Designing a minibinder against a DUF433 domain-containing protein from Chloroflexota

Target sequence: MTTPTAAFNVTAAHITKTPDVRGGKPCIAGRGIKVQNVYVWHEHLGMSADEIASAYSLSLVQVHAALTYAFEHLDEIRTDILEGERIAEAIQKQNPSRIQEKLNHIQKDGD

Starting binder, 80 residues: SIEKLEKNIEIAETQLKQLIKILAQIENMLAKTTSSTQKKELKALQIEALVDYRHVMDAKKYFMDELEEEEEIAEAKENQ

Predicted complex (target, then binder):
């Protein structure tokens, strides 16, 4: 307690982490929409908060809460975004044919 | 986008099918070989294929979860 007349918080929690929702990633409370998606829409795609709210049926409070969380936890959000990008890139470049070629070579030598 | 996610899921499924065939082939060759050198090479490839299988499975789970999120967003747009 700092003072007998201290200010008190009046805002509800708008961002949650739930272990079974989106892998425990931070989400807009009551929605299965990740904070990192709002960050990407705003920071990488250049959408305004109004455009995001309209496009995805979110309130301005929800959008700004997501952006506030993202800017307060940039390392977490950027790490999560990079993980997703790496997964998408890896699947595009994954080539089981490399293993098949090695296997064919062994089979030829053994025959 | 939903279309890109669906494409990535299809790519992952195709790669899983290929890896399952490769694993089956390795198992058959391991059952037939008497060469200790060939057996060592086959076991190394088996580990490589299992690691790749695990990575592709994890990627598929990731894309399926992303697709679920995009479908929730699309439903929200339709109800406006």

The site had two parts. Both binder helices lay along a largely hydrophobic helical stretch of the target, from G84 to Q107. The far end of helix 2 reached a second target patch, which included charged R22 and K34 and aromatic W41 and Y56. All structures and binding changes below were computed from modelled interfaces, and none was measured. Each mutant was compared with the parent sequence, meaning the best design up to that point.

1. The replacements L42K, E48F, D65E and E66A, all in helix 2, were evaluated together, and the predicted call was strongly unfavorable. The model could not place this mutant reliably. In the parent, binder L42 had rested on target I106, while binder E48, D65 and E66 had paired with target K102, R22 and K34. Removing acids and adding charge to a hydrophobic contact were both plausible costs.

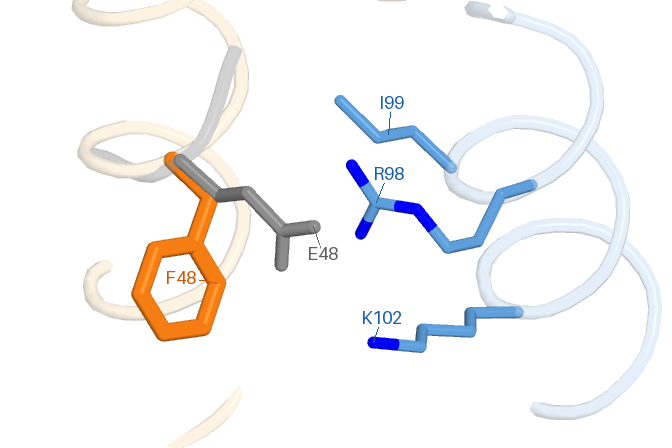
Binder E48F, laid onto the parent's pose near target R98, I99 and K102, with the old side chain gray, the new one orange and target residues blue. Throughout, dashed lines are the polar contacts of just the one model drawn; the text follows the consensus of the predictions, so the two can differ.

2. With N8Y and A76I, predicted affinity seemed about the same as the parent's. In helix 1, the tyrosine reached target A88 and Q92, where asparagine had only grazed the surface. In helix 2, I76 leaned on target Y56 but lacked alanine's backbone hydrogen bond to target S57. The changes may have offset each other, and neither was kept.

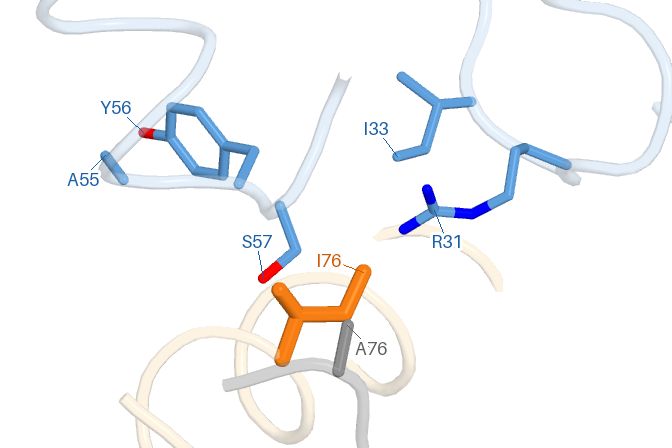
Binder A76I beside target I33, Y56 and S57.

3. Q38K, E41R, D52S and Q80N produced roughly equivalent predicted binding. Binder K38 and R41 stayed against target I106 and formed salt bridges to target D111 and D109. Binder S52 preserved the hydrogen bond to target Q94, while terminal N80 held the backbone of target S54 but let go of S57. Salt bridges exposed to water often yield little, which might explain the tie. The parent stayed.

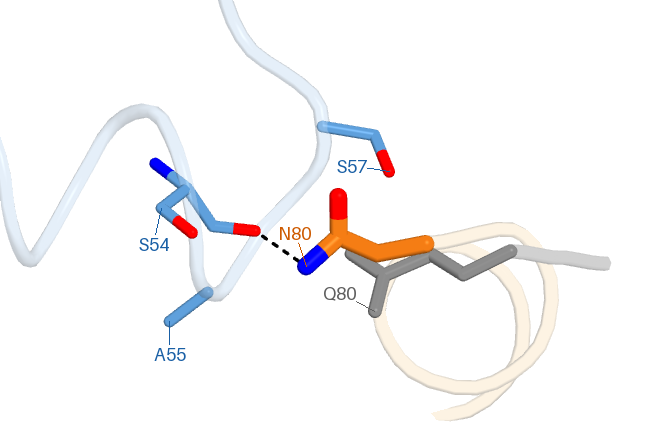
Binder Q80N beside target S54, A55 and S57.

4. On introducing Y62R and F63Y, we saw far looser predicted binding, with no dependable bound structure. These helix 2 rings had covered target G84, I87, A88 and I91. Small residues such as glycine and alanine leave room for a ring to lie close, so adding a charge and a hydroxyl probably disturbed a snug, nonpolar fit.

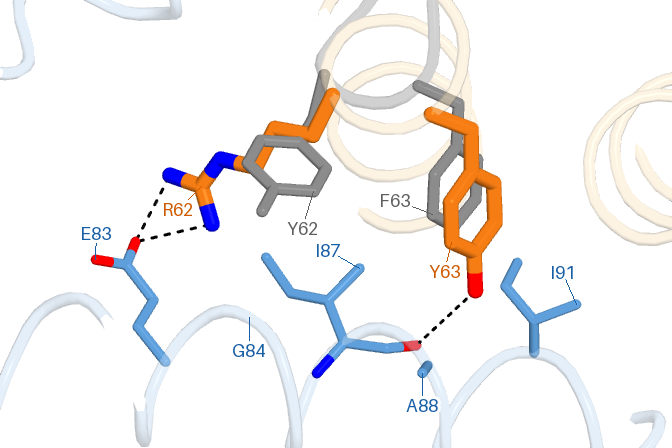
Binder F63Y and Y62R near target G84, I87, A88 and I91.

5. Carrying N8T, Q15I, E48I and E69S, the binder was predicted to bind worse than the parent. Binder T8 remained marginal, and I15 could not make glutamine's hydrogen bonds to the backbone of target I91 and Q94. Binder I48 still touched target I99 but had no charge for K102. Binder S69 bonded to target R22 and G32, giving up K34 and N37. Losing these polar links likely outweighed the new ones.

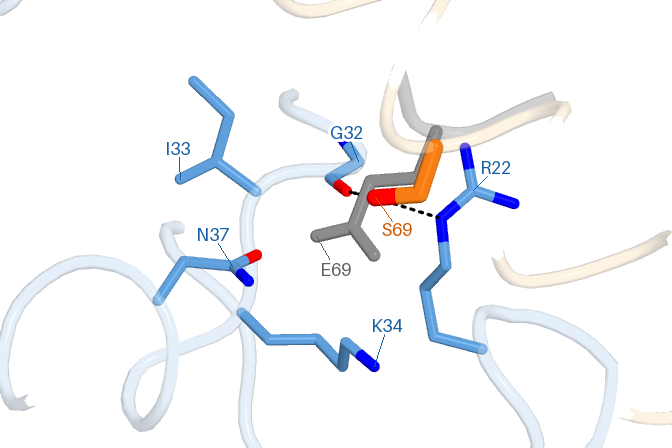
Binder E69S among target R22, G32, K34 and N37.

6. When Y62L and I73R were introduced, predicted binding declined sharply, and no trustworthy pose emerged. Binder Y62 lost its ring over target G84 and I87. Binder I73 had nestled among target I33, W41 and Y56, a hydrophobic cluster that presumably suited a charged arginine poorly. Either replacement could have been responsible.

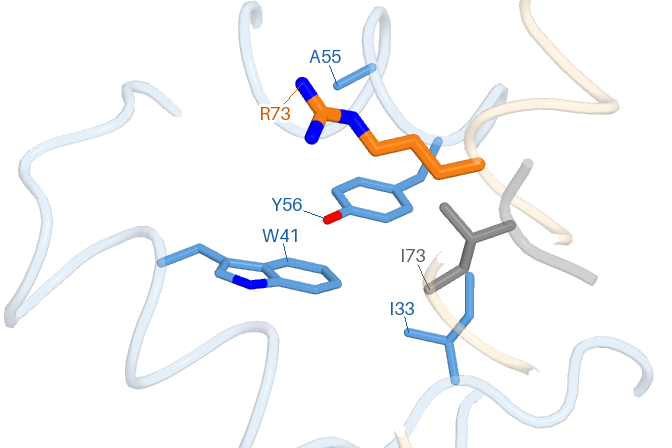
Binder I73R near target I33, W41 and Y56.

7. I22T and E48Y were evaluated next, and the computed call was unfavorable. In helix 1, threonine gained a hydrogen bond to target Q100 but gave up isoleucine's packing on P96 and I99, and binder Q15 and Q18 also slipped off target P96. Binder Y48 kept target I99 without the salt bridge to K102. The new hydrogen bond apparently could not repay those losses.

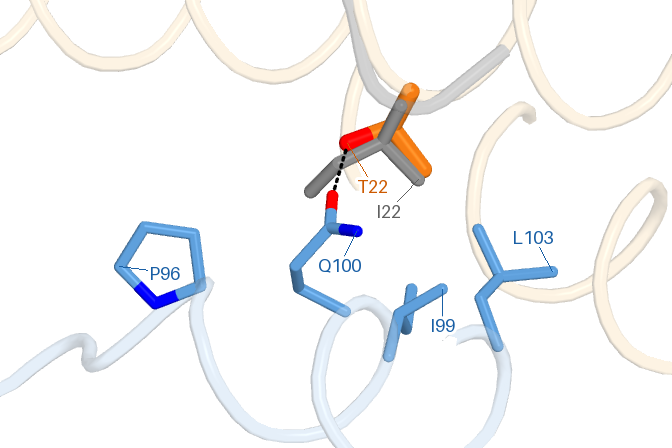
Binder I22T beside target P96, I99 and Q100.

8. The L42T and L45I mutant seemed to match the parent in predicted affinity and was not adopted. Early in helix 2, the smaller T42 nearly lost contact with target I106. One turn along, binder I45 retained target K102 and L103 and reached I106 too, perhaps compensating for its neighbor.

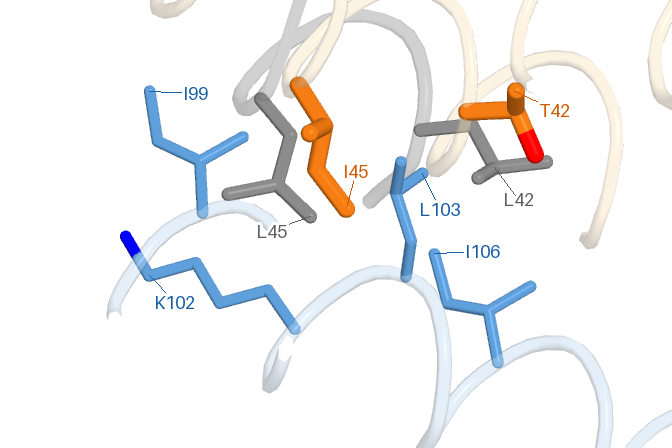
Binder L45I and L42T against target K102, L103 and I106.

9. Q18K and I22W, both in helix 1, produced essentially equivalent modelled binding, so the parent remained. Binder K18 left target P96. The tryptophan spread over target S97, I99, Q100 and L103 and hydrogen-bonded to Q100, but binder Q15 lost its bonds to the target backbone. A large ring could fit here, though possibly by displacing the helix.

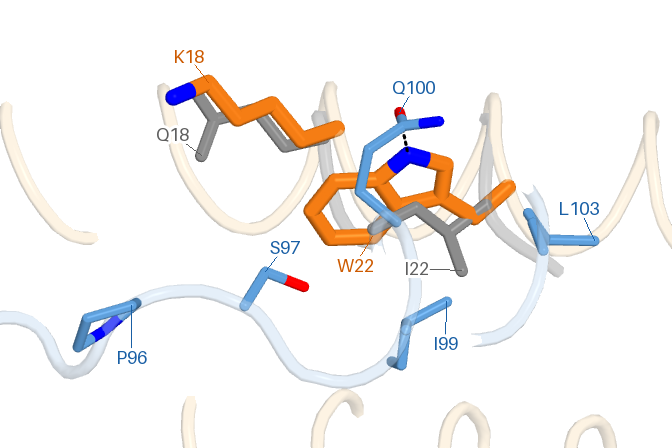
Binder I22W and Q18K near target P96, S97, I99, Q100 and L103.

10. On combining N8Y, E41R, D52S and Q80N, we saw steady predicted binding. As before, binder Y8 reached target A88 and Q92, R41 paired with target D109, S52 bonded to target Q94, and N80 held target S54 without S57. Binder M29 and Q38, however, came off target I106. Pooling replacements from neutral mutants gave no net gain, and the parent stayed.

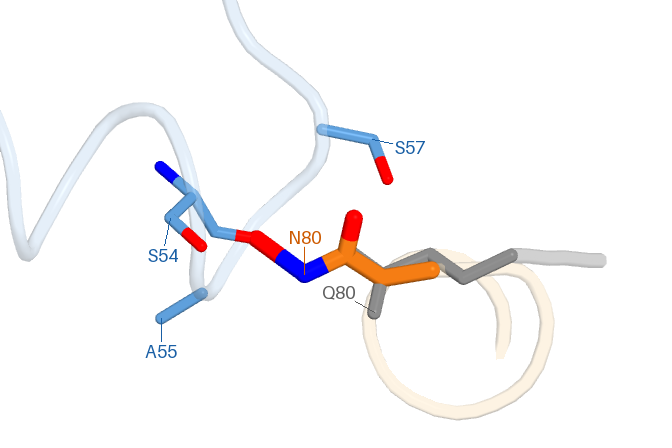
Binder Q80N with target S54, A55 and S57.

11. Carrying E41R, E69Q, A76I and K77R, the binder was expected to bind less well than the parent. Binder R41 again paired with target D109, I76 leaned on target Y56, and R77 added a hydrogen bond to that tyrosine. Binder Q69 kept glutamate's hydrogen bonds but lost the salt bridge to target K34 and the contact with I33. Since E41R and A76I had appeared in neutral mutants, the missing charge was a reasonable suspect, although K77R was not excluded.

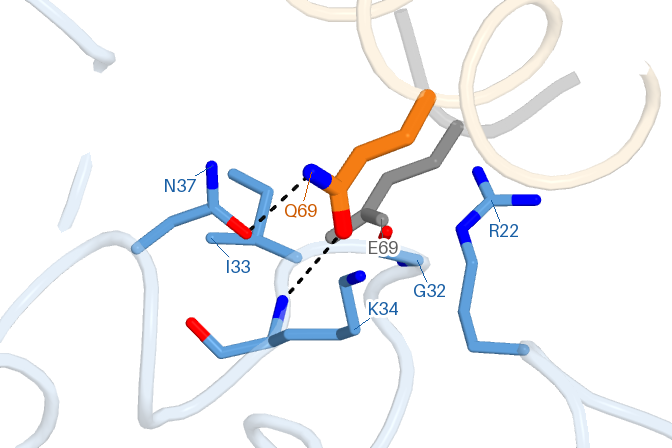
Binder E69Q among target R22, I33, K34 and N37.

12. When I26V, Q38S, I73L and A76W were introduced, predicted binding declined. Binder V26 still met target L103, but the short S38 no longer reached target I106. Binder L73 left target I33, W41 and Y56 for M47, while W76 settled on target E51, S54 and A55. The end of helix 2 had apparently shifted to a less useful position.

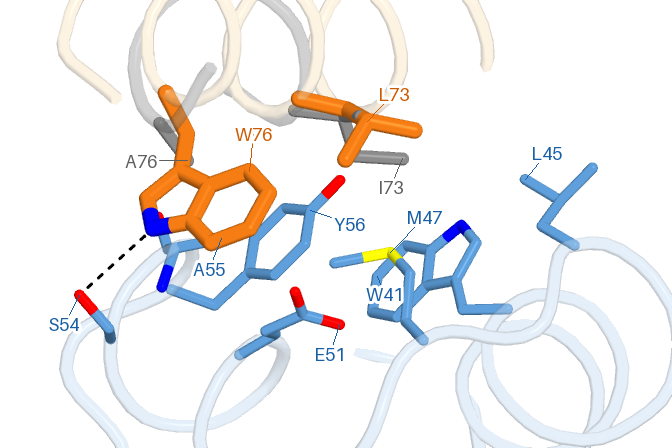
Binder A76W and I73L near target W41, M47, E51, S54, A55 and Y56, with the old binder laid onto the new pose.

13. Q38K and A59Q were evaluated, and the predicted call was favorable. Binder K38 stayed on target I106, moving its hydrogen bond to the backbone of G110. Midway along helix 2, A59 had hardly reached the target, whereas glutamine lay against target I87 and I91 and bonded to Q94. Binder Q15 also gained a bond to target Q94. Q38K had appeared in a neutral mutant, so filling the gap at 59 was the likelier cause, though it was never tested alone. This mutant became the parent sequence.

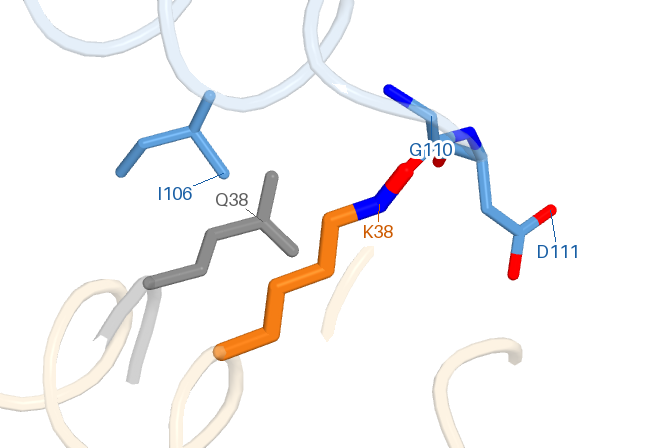
Binder Q38K beside target I106, G110 and D111.

14. With E48D, E69W, I73T and K77E, predicted affinity seemed lower than the new parent's. The shorter binder D48 lost its salt bridge to target K102. Binder W69 packed on target R22, G32, I33 and W41 but abandoned K34 and N37, while binder T73 and E77 made no lasting contact. A bulky ring apparently could not make up for the lost charge pairs and the uncovered target Y56.

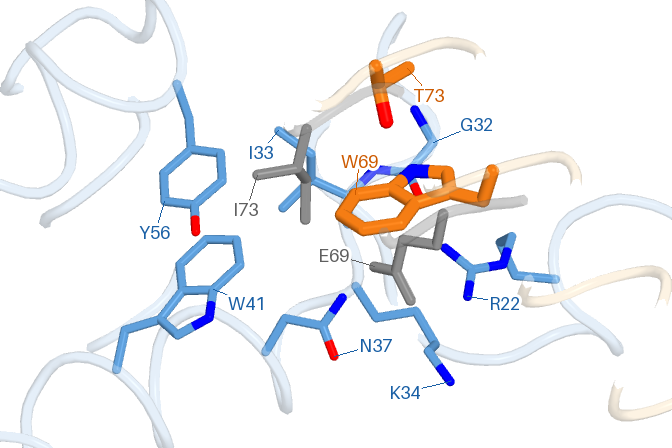
Binder E69W and I73T near target R22, I33, K34, W41 and Y56.

15. K38R, E48A, H55Y and Y62A produced much looser predicted binding, with no reliable pose to inspect. Binder K38 had met target I106 and G110, and binder H55 had only brushed target Q94. The alanines removed the acid facing target K102 and the ring over target G84 and I87, which made them the likelier causes.

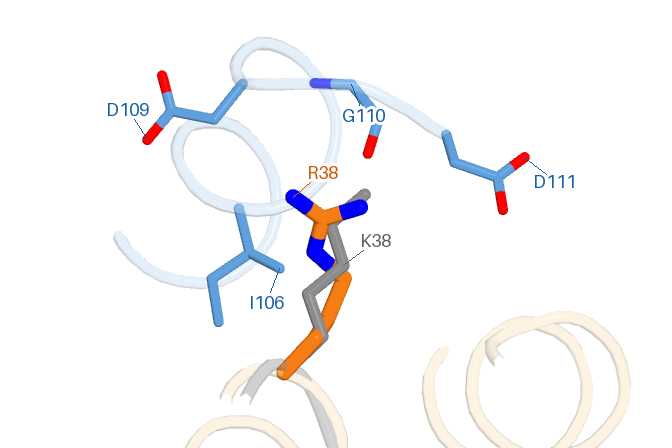
Binder K38R, laid onto the parent's pose near target I106, D109, G110 and D111.

16. On introducing A12M, I26F, M29E and E41D, we saw far looser computed binding, and the binder's placement became uncertain. Binder A12 and E41 had been marginal contacts, but I26 and M29 of helix 1 had covered target L103, with M29 also reaching I106 and Q107. Crowding by phenylalanine or an acid against this hydrophobic surface might have been responsible.

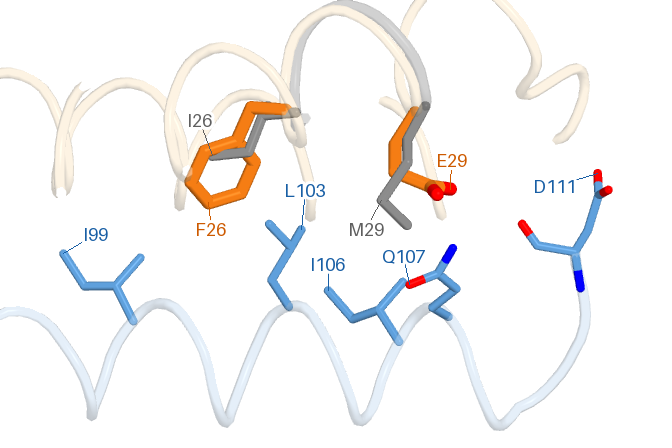
Binder M29E and I26F, laid onto the parent's pose near target L103, I106 and Q107.

17. Carrying N8Y, Q18E, E72L and Q80N, the binder was predicted to bind better than the parent. Binder Y8 added target A88 to existing contacts with I91 and Q92. Binder E18 stayed on target P96 and gained hydrogen bonds to the side chain and backbone of S97. Binder L72 traded a salt bridge with target R22 for packing on G32, and N80 bonded to the backbone of target S54. N8Y and Q80N had appeared in neutral mutants of the earlier parent, hinting at Q18E or E72L without isolating either. This mutant became the parent sequence.

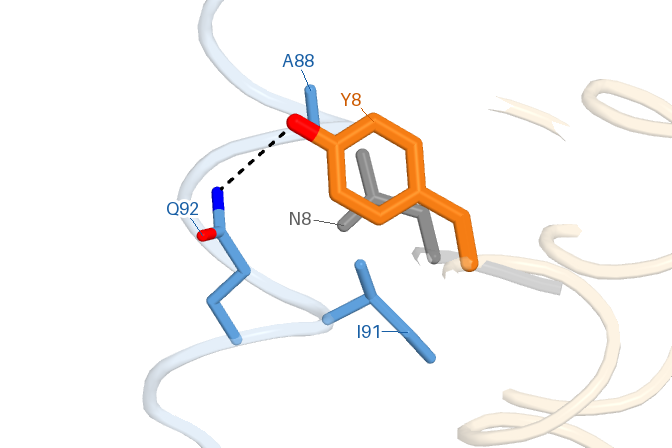
Binder N8Y against target A88, I91 and Q92.

18. When Q15V and Y62A were introduced, predicted binding declined steeply, leaving no credible pose. Valine could not reproduce binder Q15's hydrogen bonds to target I91 and Q94, and alanine was presumably too small to cover target G84 and I87. The two effects could not be separated.

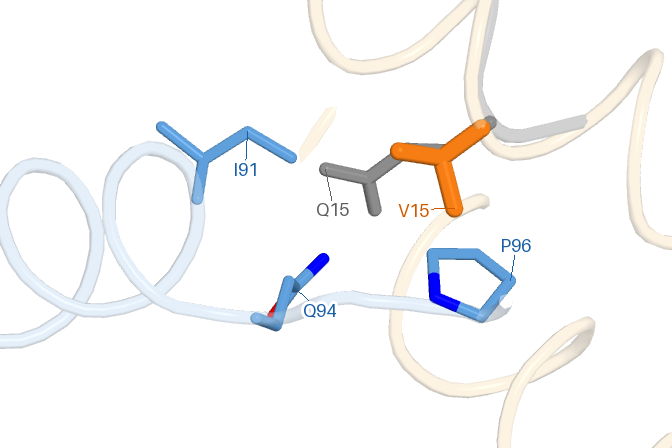
Binder Q15V, laid onto the parent's pose near target I91, Q94 and P96.

The best design was mutant 17, which carried N8Y, Q18E, Q38K, A59Q, E72L and Q80N. Its modelled interface was confident, and it was predicted to bind far better than the starting binder.

Final sequence: SIEKLEKYIEIAETQLKELIKILAQIENMLAKTTSSTKKKELKALQIEALVDYRHVMDQKKYFMDELEEEELIAEAKENN

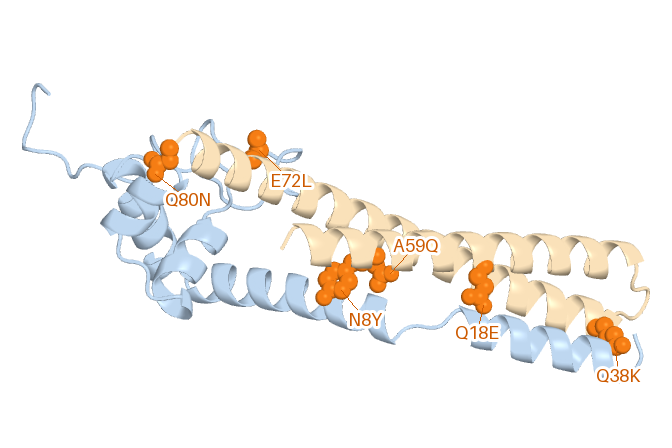
The whole final complex, with the target pale blue, the binder pale orange and side chains that differ from the start as orange spheres.

Because replacements always came in groups, the lessons for single positions remained inferences. Along the target's helical stretch, the predictions favored aromatic binder residues at 62 and 63 over target G84 to I91, and nonpolar ones at 22, 26, 29 and 45 over target P96 to I106. They also favored polar partners beside that packing: binder Q15 and Q59 for target Q94, E18 for target S97, and E48 for target R98 and K102. At the second patch, they favored binder E69 for target K34 and N37, and I73 for target I33, W41 and Y56. Binder positions 8, 38, 41, 52 and 80 appeared more tolerant.

The predictions argued against giving up binder Q15, E48, Y62, E69 or I73, since every mutant that replaced one of them fared worse, and by a large margin whenever Y62 was involved. They also discouraged placing new charges against the target's hydrophobic surfaces, or adding bulk and exposed salt bridges at the expense of established contacts.